The target is the transcriptional coactivator p15 (PC4) C-terminal domain-containing protein.

Target sequence: MGKEVTFEIVKELGVLSEGKNGWTKQVNIVKWNNGKPKLDIRDWNEDRSKMGKGITLNYDDVQLLFDILEDCKDDLDI

Starting antibody Fv: VH: QVQLVQSGSELKKPGASVKVSCKASEYNITDSPMNWVKQAPGQGFEWMGWIYPLLEETTYAQGFTGRFVFSLDTSVSTAYLQISSLKAEDTATYYCANQKRTWLDYWGQGTTVTVSS VL: DVVMTQTPPSLPVNPGEPASISCRSSQSLGPRIQPYKVHWYLQKPGQSPQLLIYKASNRASGVPDRFSGSGSGTDFTLKISWVEAEDVGVYFCSQSHRSRTTFGGGTKLEIK

Structure prediction before any mutation:
Amino acid sequence: MGKEVTFEIVKELGVLSEGKNGWTKQVNIVKWNNGKPKLDIRDWNEDRSKMGKGITLNYDDVQLLFDILEDCKDDLDI
Amino acid sequence: QVQLVQSGSELKKPGASVKVSCKASEYNITDSPMNWVKQAPGQGFEWMGWIYPLLEETTYAQGFTGRFVFSLDTSVSTAYLQISSLKAEDTATYYCANQKRTWLDYWGQGTTVTVSS
Amino acid sequence: DVVMTQTPPSLPVNPGEPASISCRSSQSLGPRIQPYKVHWYLQKPGQSPQLLIYKASNRASGVPDRFSGSGSGTDFTLKISWVEAEDVGVYFCSQSHRSRTTFGGGTKLEIK
């Protein structure tokens, strides 16, 4: 029995990877429970009727994550 | 190419209000932050903040958290800066500028607001 | 907020001479200023500002290759390898750490 969580996909940004049975790891802008839009990285099934585990990043988190990735490019061989 | 066209210059008395418009073309006003920048006569730039409709975020710089309000009307692709209770120190040219990643890519032509008694 | 100290405030140069403008951030003990958040603008007389250099070192469209930018950490530099009359104006650096922009005080470049 899942929780009664509402969501709205405000914008589709991209797909990071494909999993089994039509699931994909997606990057979207999502409003959760009529909240402010946030960046969300999460597994979804084909029609987004089911959601997997993921992480939600607010605007400040996204900026800091990008800074961290820029700083450690050599560690990541990118 | 992106074009930002601002409303005409204004002469106001202290205590009045002004609403500066910034109409965007060749650019979806919802896709990135719209920034506002103040340039007082003979001086440099003060960033006033931005409004970003995609994320429903509005950020005001310190010193601009009171009498200054950013808004948008997406149906006419126009951003607005409203300044209430005008003071002499509000005399300046005000620019809108679209943000691309972290820089201010294109700037409007500026709107000069003069506040005098 | 991060303060960008820009030097010199006035830069008279003869045509054909090089020019160099420096911006230094106040965040000496905090996070380094990421170069991709440092930019340079030029405001020619009577005009609105225009983007000159983005991400510390990338020339905007239409900017001649005599303009170059560099820097990391707290120190950023704009160089003009030879100045032409059309370069007259006020140059500003900016930074956008944590999505909050601050500008340098400006450098007025003039022909001697």
């Amino acid at each position: 029995m899942g929780k009664e969580v509402t969501f709205e996909i405000v914008k589709e940004l991209g797909v990071l990877s494909e999993g089994k049975n039509g699931w994909t790891k997606q990057v979207n802008i999502v409003k959760w429970n009529n909240g402010k839009p946030k960046l969300d990285i999460r597994d979804w099934n084909e029609d987004r009727s089911k959601m997997g585990k993921g992480i939600t990043l607010n605007y400040d988190d996204v900026q800091l994550l990008f800074d961290i990735l820029e700083d450690c490019k050599d560690d990541l061989d990118i | 190419q992106v074009q930002l066209v601002q409303s005409g210059s204004e002469l106001k008395k202290p205590g009045a209000s002004v609403k500066v418009s910034c109409k965007a073309s060749e650019y979806n006003i919802t896709d990135s932050p719209m920034n506002w920048v103040k340039q007082a006569p003979g001086q440099g730039f003060e960033w006033m903040g931005w409004i970003y409709p995609l994320l429903e975020e509005t950020t005001y710089a310190q010193g601009f958290t009171g009498r200054f309000v950013f808004s948008l009307d997406t149906s006419v692709s126009t951003a607005y800066l409203q300044i209430s209770s005008l003071k002499a120190e509000d005399t300046a040219t005000y620019y809108c500028a679209n943000q691309k990643r972290t820089w201010l890519d294109y700037w409007g032509q500026g709107t000069t607001v003069t506040v005098s008694s | 907020d991060v303060v960008m100290t820009q030097t010199p405030p006035s830069l008279p140069v003869n045509p054909g001479e090089p020019a160099s403008i420096s911006c230094r951030s106040s965040q000496s003990l905090g996070p380094r200023i990421q170069p991709y958040k440092v930019h340079w603008y030029l405001q020619k007389p009577g005009q609105s500002p225009q983007l000159l250099i983005y991400k510390a070192s990338n020339r905007a469209s239409g900017v001649p290759d005599r303009f170059s930018g560099s820097g990391s950490g707290t120190d950023f530099t704009l160089k003009i390898s030879w100045v032409e009359a059309e370069d007259v104006g006020v140059y500003f650096c900016s930074q956008s750490h944590r999505s909050r922009t601050t500008f340098g005080g400006g450098t007025k470049l003039e022909i001697k």

All the structures and binding outcomes described here are a model's predictions, not laboratory measurements.

Round one tries light-chain Lys37Phe in CDR-L1 (residues are numbered sequentially along each chain). The lysine forms a salt bridge with Asp67, on a helix of the target. Predicted affinity is lower, so the starting design remains the incumbent, the best design so far and the one the next change is made on. The variant cannot be placed reliably on the target, but phenylalanine has no charge to offer an aspartate, and losing that pairing is the likely cost.

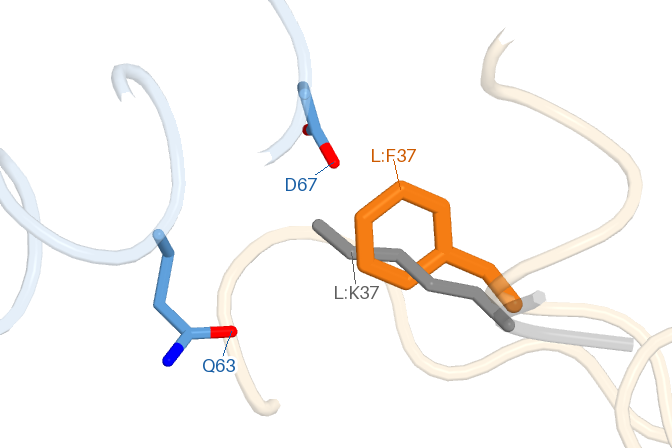
Light-chain Lys37Phe is laid onto the earlier pose near target Gln63 and Asp67, with the old side chain in gray, the new one in orange and target residues in blue. In every panel, a dashed line is a polar contact in that particular model; the text follows the consensus of the predictions, so the two can differ.

Round two stays in that loop with light-chain Gln34Pro. The glutamine rests against target Asp67 and hydrogen-bonds to Asp71. The change is predicted to be neutral and is not kept. Proline cannot make the same hydrogen bond, which suggests the bond is dispensable, though the modelled complex is too uncertain to confirm this.

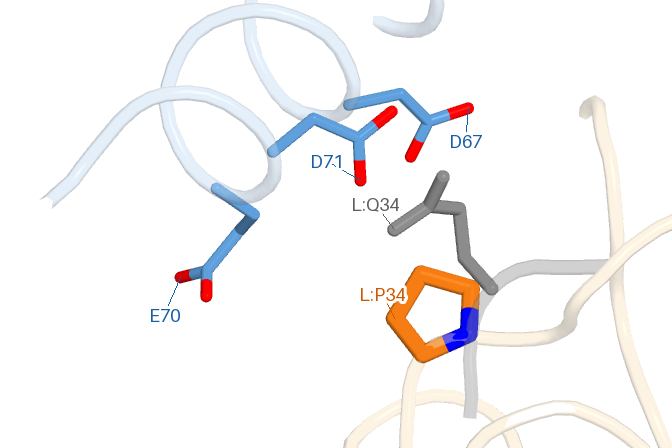
Light-chain Gln34Pro is shown with target Asp67, Glu70 and Asp71.

In round three, light-chain Arg98Gln replaces a CDR-L3 arginine that only grazes target Leu64. Computed binding goes down, and the arginine stays. No dependable structure emerges, and so faint a contact does not explain the loss. The positive charge may help at a distance, since this part of the target is acidic.

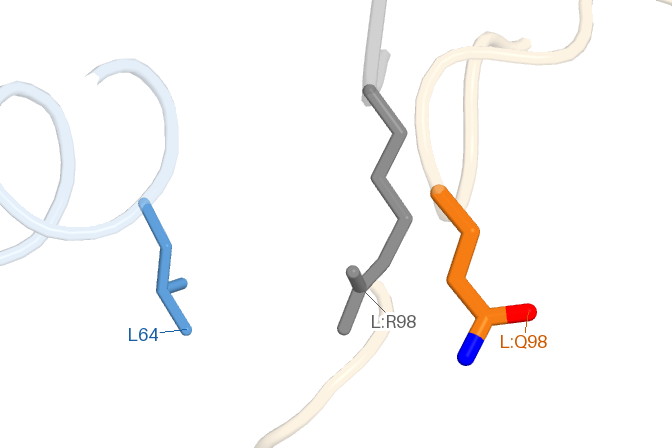
Light-chain Arg98Gln appears beside target Leu64.

Round four moves to CDR-H2 with heavy-chain Tyr52Phe, at a tyrosine that lies against target Tyr59. The change is predicted to boost binding, and this variant becomes the incumbent. Phenylalanine still meets Tyr59, so the ring appears to be the useful part. The hydroxyl may have been shedding water without finding a good hydrogen-bond partner in return.

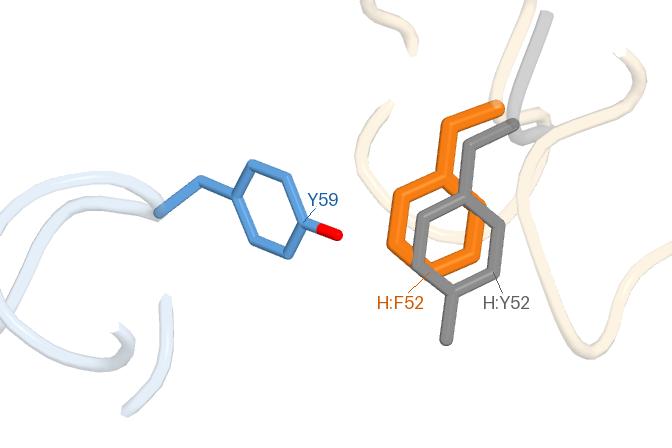
Heavy-chain Tyr52Phe is shown with target Tyr59.

Heavy-chain Glu57Asp, in round five, shortens a CDR-H2 side chain that forms a salt bridge with Lys36 in a target loop. Predicted affinity is about the same, and glutamate is retained. The aspartate hardly reaches Lys36, and heavy-chain Leu55 loses touch with target Ile29. Meanwhile, light-chain Tyr36 gains packing against target Leu64 and Ile68 and a hydrogen bond to Asp71. These shifts may cancel out, or a negative charge near the lysine may be enough.

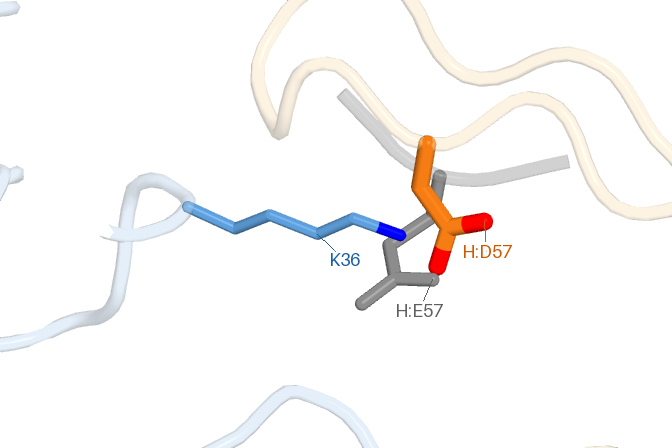
Heavy-chain Glu57Asp appears with target Lys36.

Round six combines heavy-chain Phe52Pro + heavy-chain Leu55Pro + light-chain Tyr36Thr. In the incumbent, the phenylalanine touches target Tyr59, the leucine sits against Ile29, Pro37 and Tyr59, and the tyrosine leans on Glu70. Computed binding goes down sharply, and the set is discarded. The model finds no convincing arrangement for the complex. Removing two aromatic rings and putting two prolines into CDR-H2 could both strip away packing and distort the loop, but no single change can be blamed.

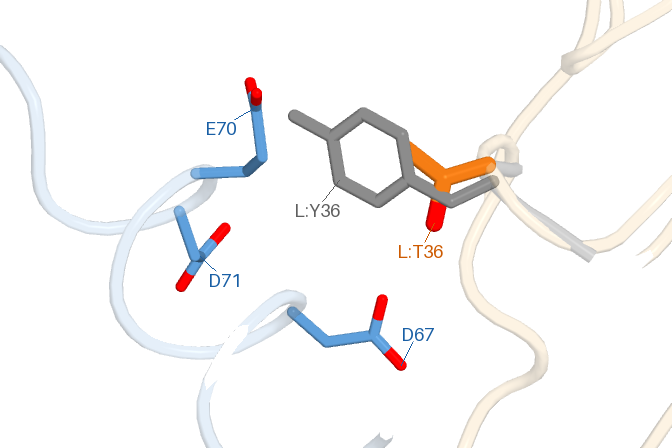
Light-chain Tyr36Thr is laid onto the earlier pose beside target Asp67, Glu70 and Asp71.

Round seven tests light-chain Arg32Asn, at a CDR-L1 position with no consistent target contact. Computed binding holds level, so the incumbent stands. Asparagine finds no lasting partner either, which probably explains the indifference. Nearby, light-chain Ile33 picks up target Leu64 and light-chain Tyr36 hydrogen-bonds to target Asp71, without any clear net benefit.

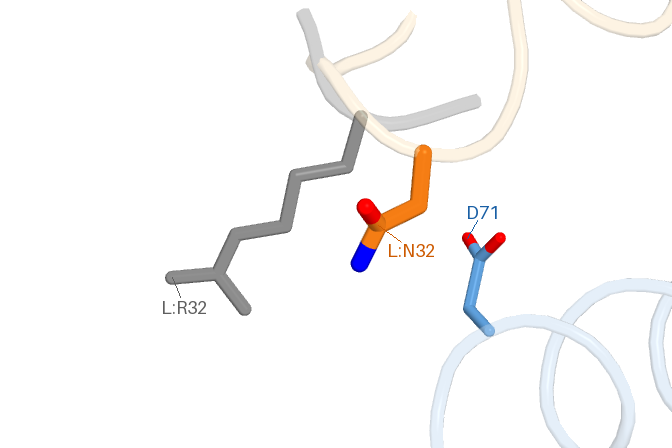
Light-chain Arg32Asn is shown near target Asp71, with the old binder laid onto the new pose.

In round eight the change is heavy-chain Glu56Pro. This CDR-H2 glutamate makes a salt bridge with target Lys31 and rests against Pro37. Predicted affinity is far lower, and the change is dropped. The variant has no well-defined position on the target. Proline both removes the charge and restricts the backbone, and either effect could be responsible.

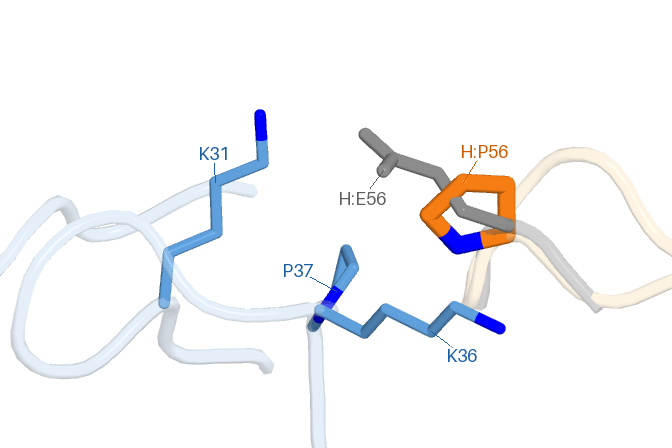
Heavy-chain Glu56Pro is laid onto the earlier pose with target Lys31, Lys36 and Pro37.

Round nine brings heavy-chain Leu54Trp, at a CDR-H2 leucine that touches Lys11 on a target strand. It is predicted to be strongly deleterious, so leucine stays. There is no trustworthy structure to inspect, but a site that suits leucine's shape may be unable to accommodate a broad, rigid indole.

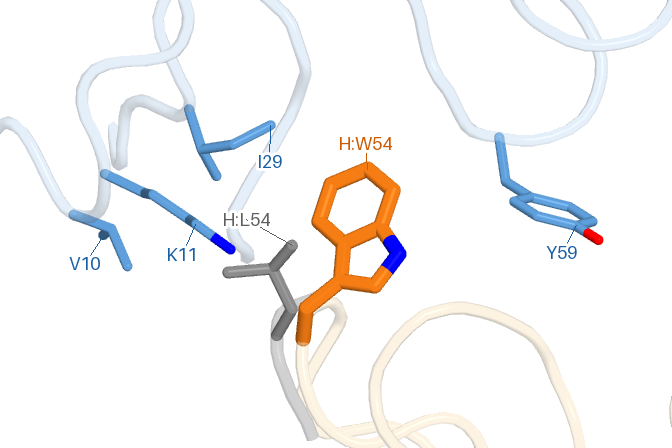
Heavy-chain Leu54Trp is shown among target Val10, Lys11, Ile29 and Tyr59.

Round ten moves one residue along to heavy-chain Leu55Phe. This leucine contacts target Ile29, Pro37 and Tyr59. Computed binding goes up, and Phe55 joins Phe52 in the heavy chain of the new incumbent. The ring keeps target Ile29 and Tyr59, gives up Pro37, and reaches Lys38 and Val62. A larger hydrophobic side chain seems to fill the space between the target's strands and helix more fully.

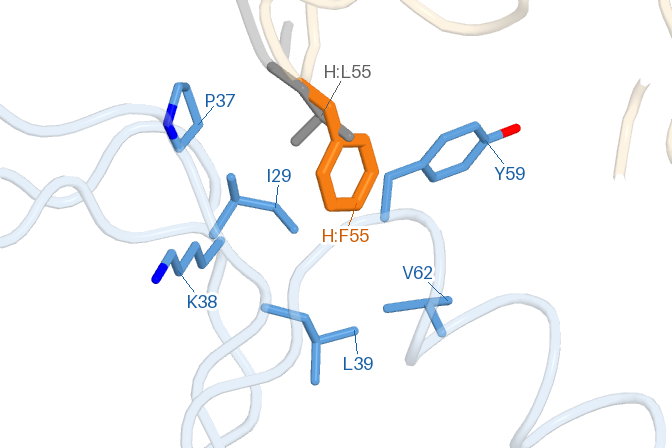
Heavy-chain Leu55Phe appears with target Ile29, Pro37, Lys38, Leu39, Tyr59 and Val62.

Round eleven tries heavy-chain Leu54Ile, where the leucine now lies against both Lys11 and Ile29 of the target. The swap is predicted to diminish binding greatly and is not adopted. Isoleucine holds on to Ile29 but loses Lys11. Heavy-chain Phe55 also slips off target Val62, although heavy-chain Arg101 gains contact with target Phe66. Leucine and isoleucine are the same size and similarly hydrophobic, so the position of the branch is probably what matters.

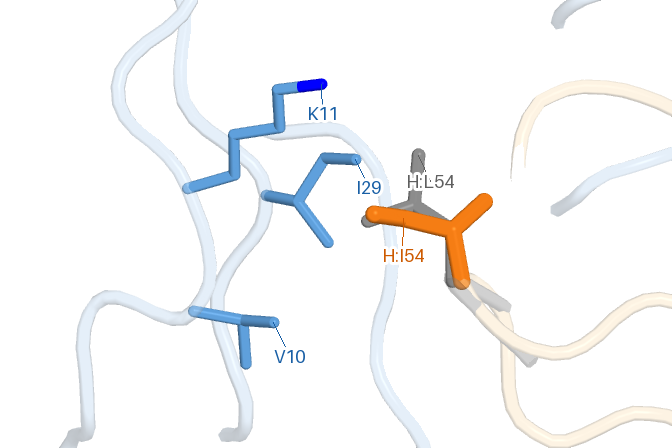
Heavy-chain Leu54Ile is shown with target Val10, Lys11 and Ile29.

In round twelve, heavy-chain Leu54Arg puts a long, charged side chain where leucine meets target Lys11 and Ile29. Predicted affinity is much lower, leaving the incumbent in place. The new contacts cannot be read with confidence. Arginine presumably fails to reproduce leucine's fit, and it would also bring a positive charge toward the lysine.

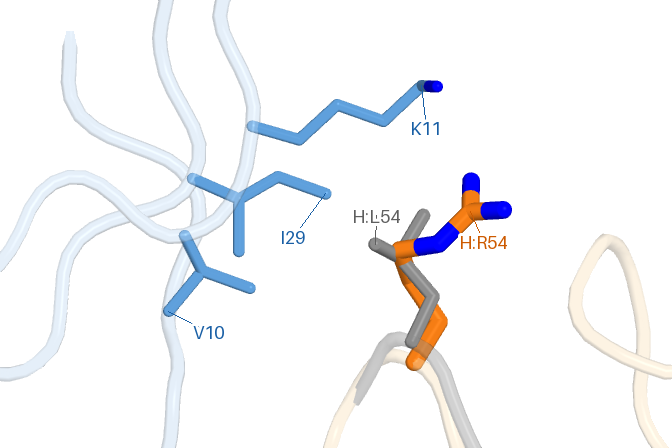
Heavy-chain Leu54Arg appears beside target Val10, Lys11 and Ile29.

Round thirteen makes heavy-chain Glu57Tyr, replacing the glutamate paired with target Lys36. This is predicted to be deleterious and is set aside. The tyrosine settles against target Tyr59 and hydrogen-bonds to Asp60, but the salt bridge is gone. Since aspartate is tolerated here, the likeliest reading is that a negative charge near Lys36 is worth more than these new contacts.

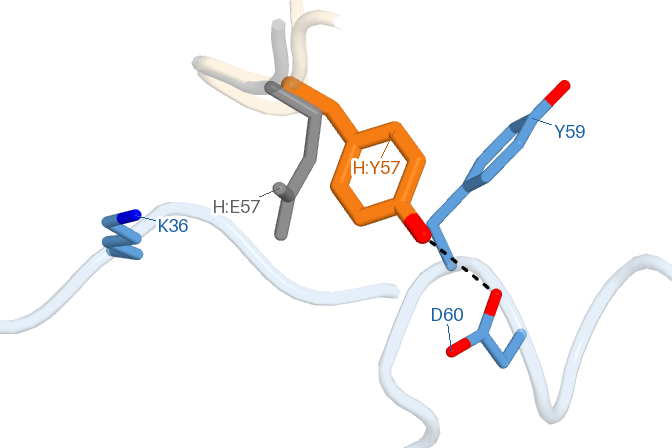
Heavy-chain Glu57Tyr is shown with target Lys36, Tyr59 and Asp60.

Heavy-chain Leu54Tyr follows in round fourteen, again at the leucine touching target Lys11 and Ile29. Computed binding goes down steeply, and the incumbent is unchanged. The model cannot settle on a placement. A flat ring is apparently another poor match for a spot that favors leucine's particular shape.

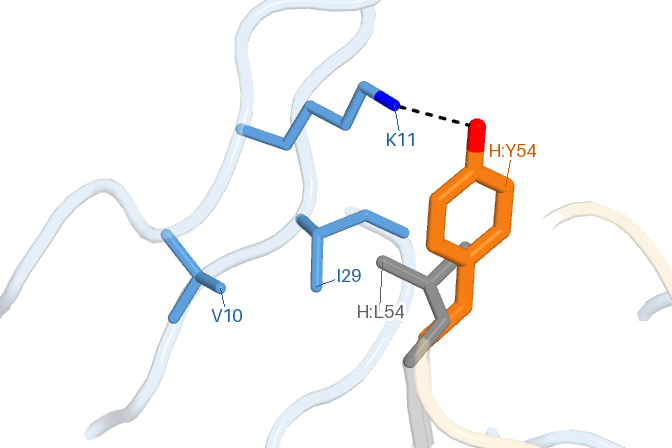
Heavy-chain Leu54Tyr is drawn with target Val10, Lys11 and Ile29.

Round fifteen tests heavy-chain Phe55Lys, at the ring nestled among target Ile29, Lys38, Tyr59 and Val62. The result is a far lower predicted affinity, so phenylalanine stays. With no reliable complex, the reason has to be inferred from chemistry. Lysine offers less hydrophobic surface and would carry a charge into a largely nonpolar patch, next to the target's own Lys38.

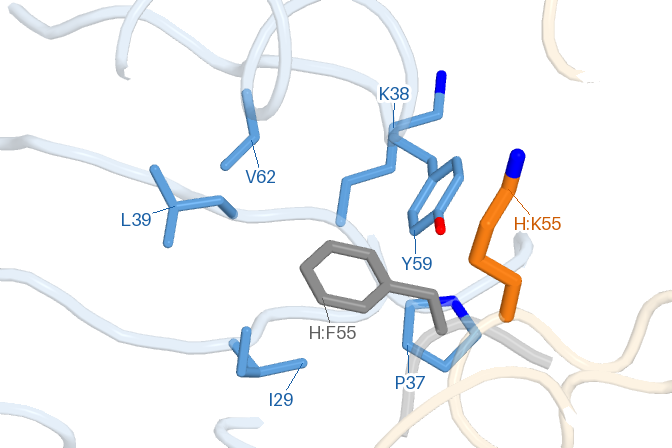
Heavy-chain Phe55Lys appears among target Ile29, Pro37, Lys38, Leu39, Tyr59 and Val62.

Round sixteen combines heavy-chain Pro53Arg + light-chain Pro35Arg + light-chain Lys37Arg. Neither proline, in CDR-H2 and CDR-L1 respectively, touches the target consistently, while the lysine pairs with target Asp67. Together the changes are predicted to be beneficial, and all three pass into the new incumbent.

Light-chain Arg35 forms a new salt bridge with target Asp71, light-chain Arg37 preserves the one with Asp67, and heavy-chain Arg53 finds no regular partner on the target. Elsewhere, heavy-chain Pro33 comes against target Tyr59, and heavy-chain Arg101 gains a backbone hydrogen bond to target Gln63 and packing with Phe66. In exchange, heavy-chain Phe55 loses target Val62, and light-chain Tyr36 loses a hydrogen bond to target Asp67. More positive charge facing the acidic helix is a plausible explanation, but removing the prolines could also let the loops settle differently, and the credit cannot be assigned to any one change.

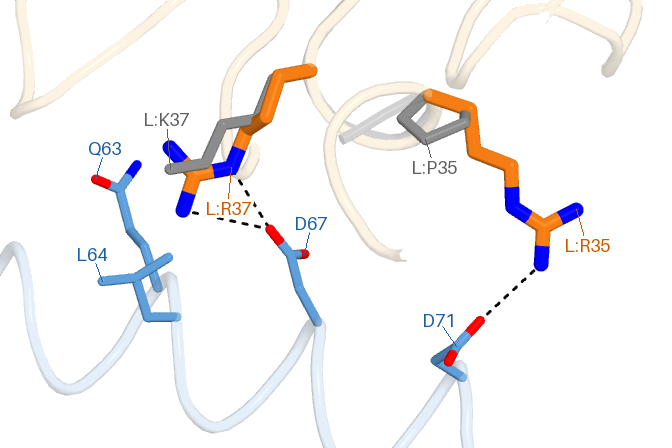
Light-chain Pro35Arg + Lys37Arg are shown with target Gln63, Leu64, Asp67 and Asp71, with the old binder laid onto the new pose.

Round seventeen tries heavy-chain Leu54Arg on this new background, where leucine still contacts target Lys11 and Ile29. The change is predicted to diminish binding and is not kept. This time the contacts are visible: arginine touches both residues, but its charge sits close to that of Lys11, and heavy-chain Phe55 loses target Ile29. Repulsion and disturbed packing probably both contribute.

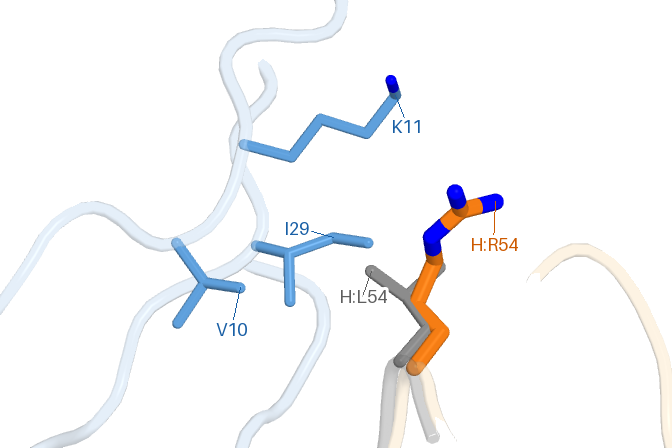
Heavy-chain Leu54Arg is shown with target Val10, Lys11 and Ile29.

The best design overall is the incumbent from round sixteen, which carries heavy-chain Tyr52Phe + Pro53Arg + Leu55Phe and light-chain Pro35Arg + Lys37Arg. Its predicted affinity is far higher than that of the starting design, and its interface is modelled with confidence.

Final antibody Fv: VH: QVQLVQSGSELKKPGASVKVSCKASEYNITDSPMNWVKQAPGQGFEWMGWIFRLFEETTYAQGFTGRFVFSLDTSVSTAYLQISSLKAEDTATYYCANQKRTWLDYWGQGTTVTVSS VL: DVVMTQTPPSLPVNPGEPASISCRSSQSLGPRIQRYRVHWYLQKPGQSPQLLIYKASNRASGVPDRFSGSGSGTDFTLKISWVEAEDVGVYFCSQSHRSRTTFGGGTKLEIK

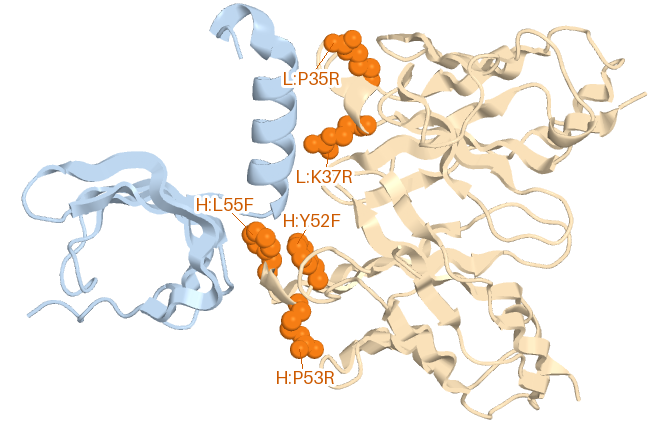
The whole final complex is shown with the target in pale blue, the binder in pale orange and the side chains that differ from the start as orange spheres.

Against this target, the predictions favor a closely fitted hydrophobic patch with complementary charges around it. CDR-H2 supplies most of the patch. Heavy-chain Trp50, Phe52 and Phe55 gather around target Tyr59, helped by Pro33 from CDR-H1, and phenylalanine is preferred to tyrosine at position 52 and to leucine or lysine at 55. Heavy-chain position 54, against target Lys11 and Ile29, favors leucine over every alternative tried, even isoleucine.

The target's lysines call for acidic partners. Heavy-chain Asp31, Glu56 and Glu57 pair with target Lys11, Lys31 and Lys36 respectively, and aspartate serves about as well at position 57. The acidic helix calls for basic ones. Light-chain Arg37 meets target Asp67, light-chain Arg32 and Arg35 meet Asp71, light-chain Lys55 meets Glu70, and heavy-chain Arg101 in CDR-H3 spans Asp67 and Glu70. Light-chain Ile33 and Tyr36 add packing along that helix, while light-chain positions 32 and 34 each tolerate a substitution in earlier designs.

The predictions argue against reshaping heavy-chain Leu54, putting positive charge at heavy-chain 54 or 55, and placing proline at the contact positions of CDR-H2. They also disfavor trading a salt-bridging residue for an aromatic one, or removing the charge of light-chain Arg98, even though it makes little direct contact with the target.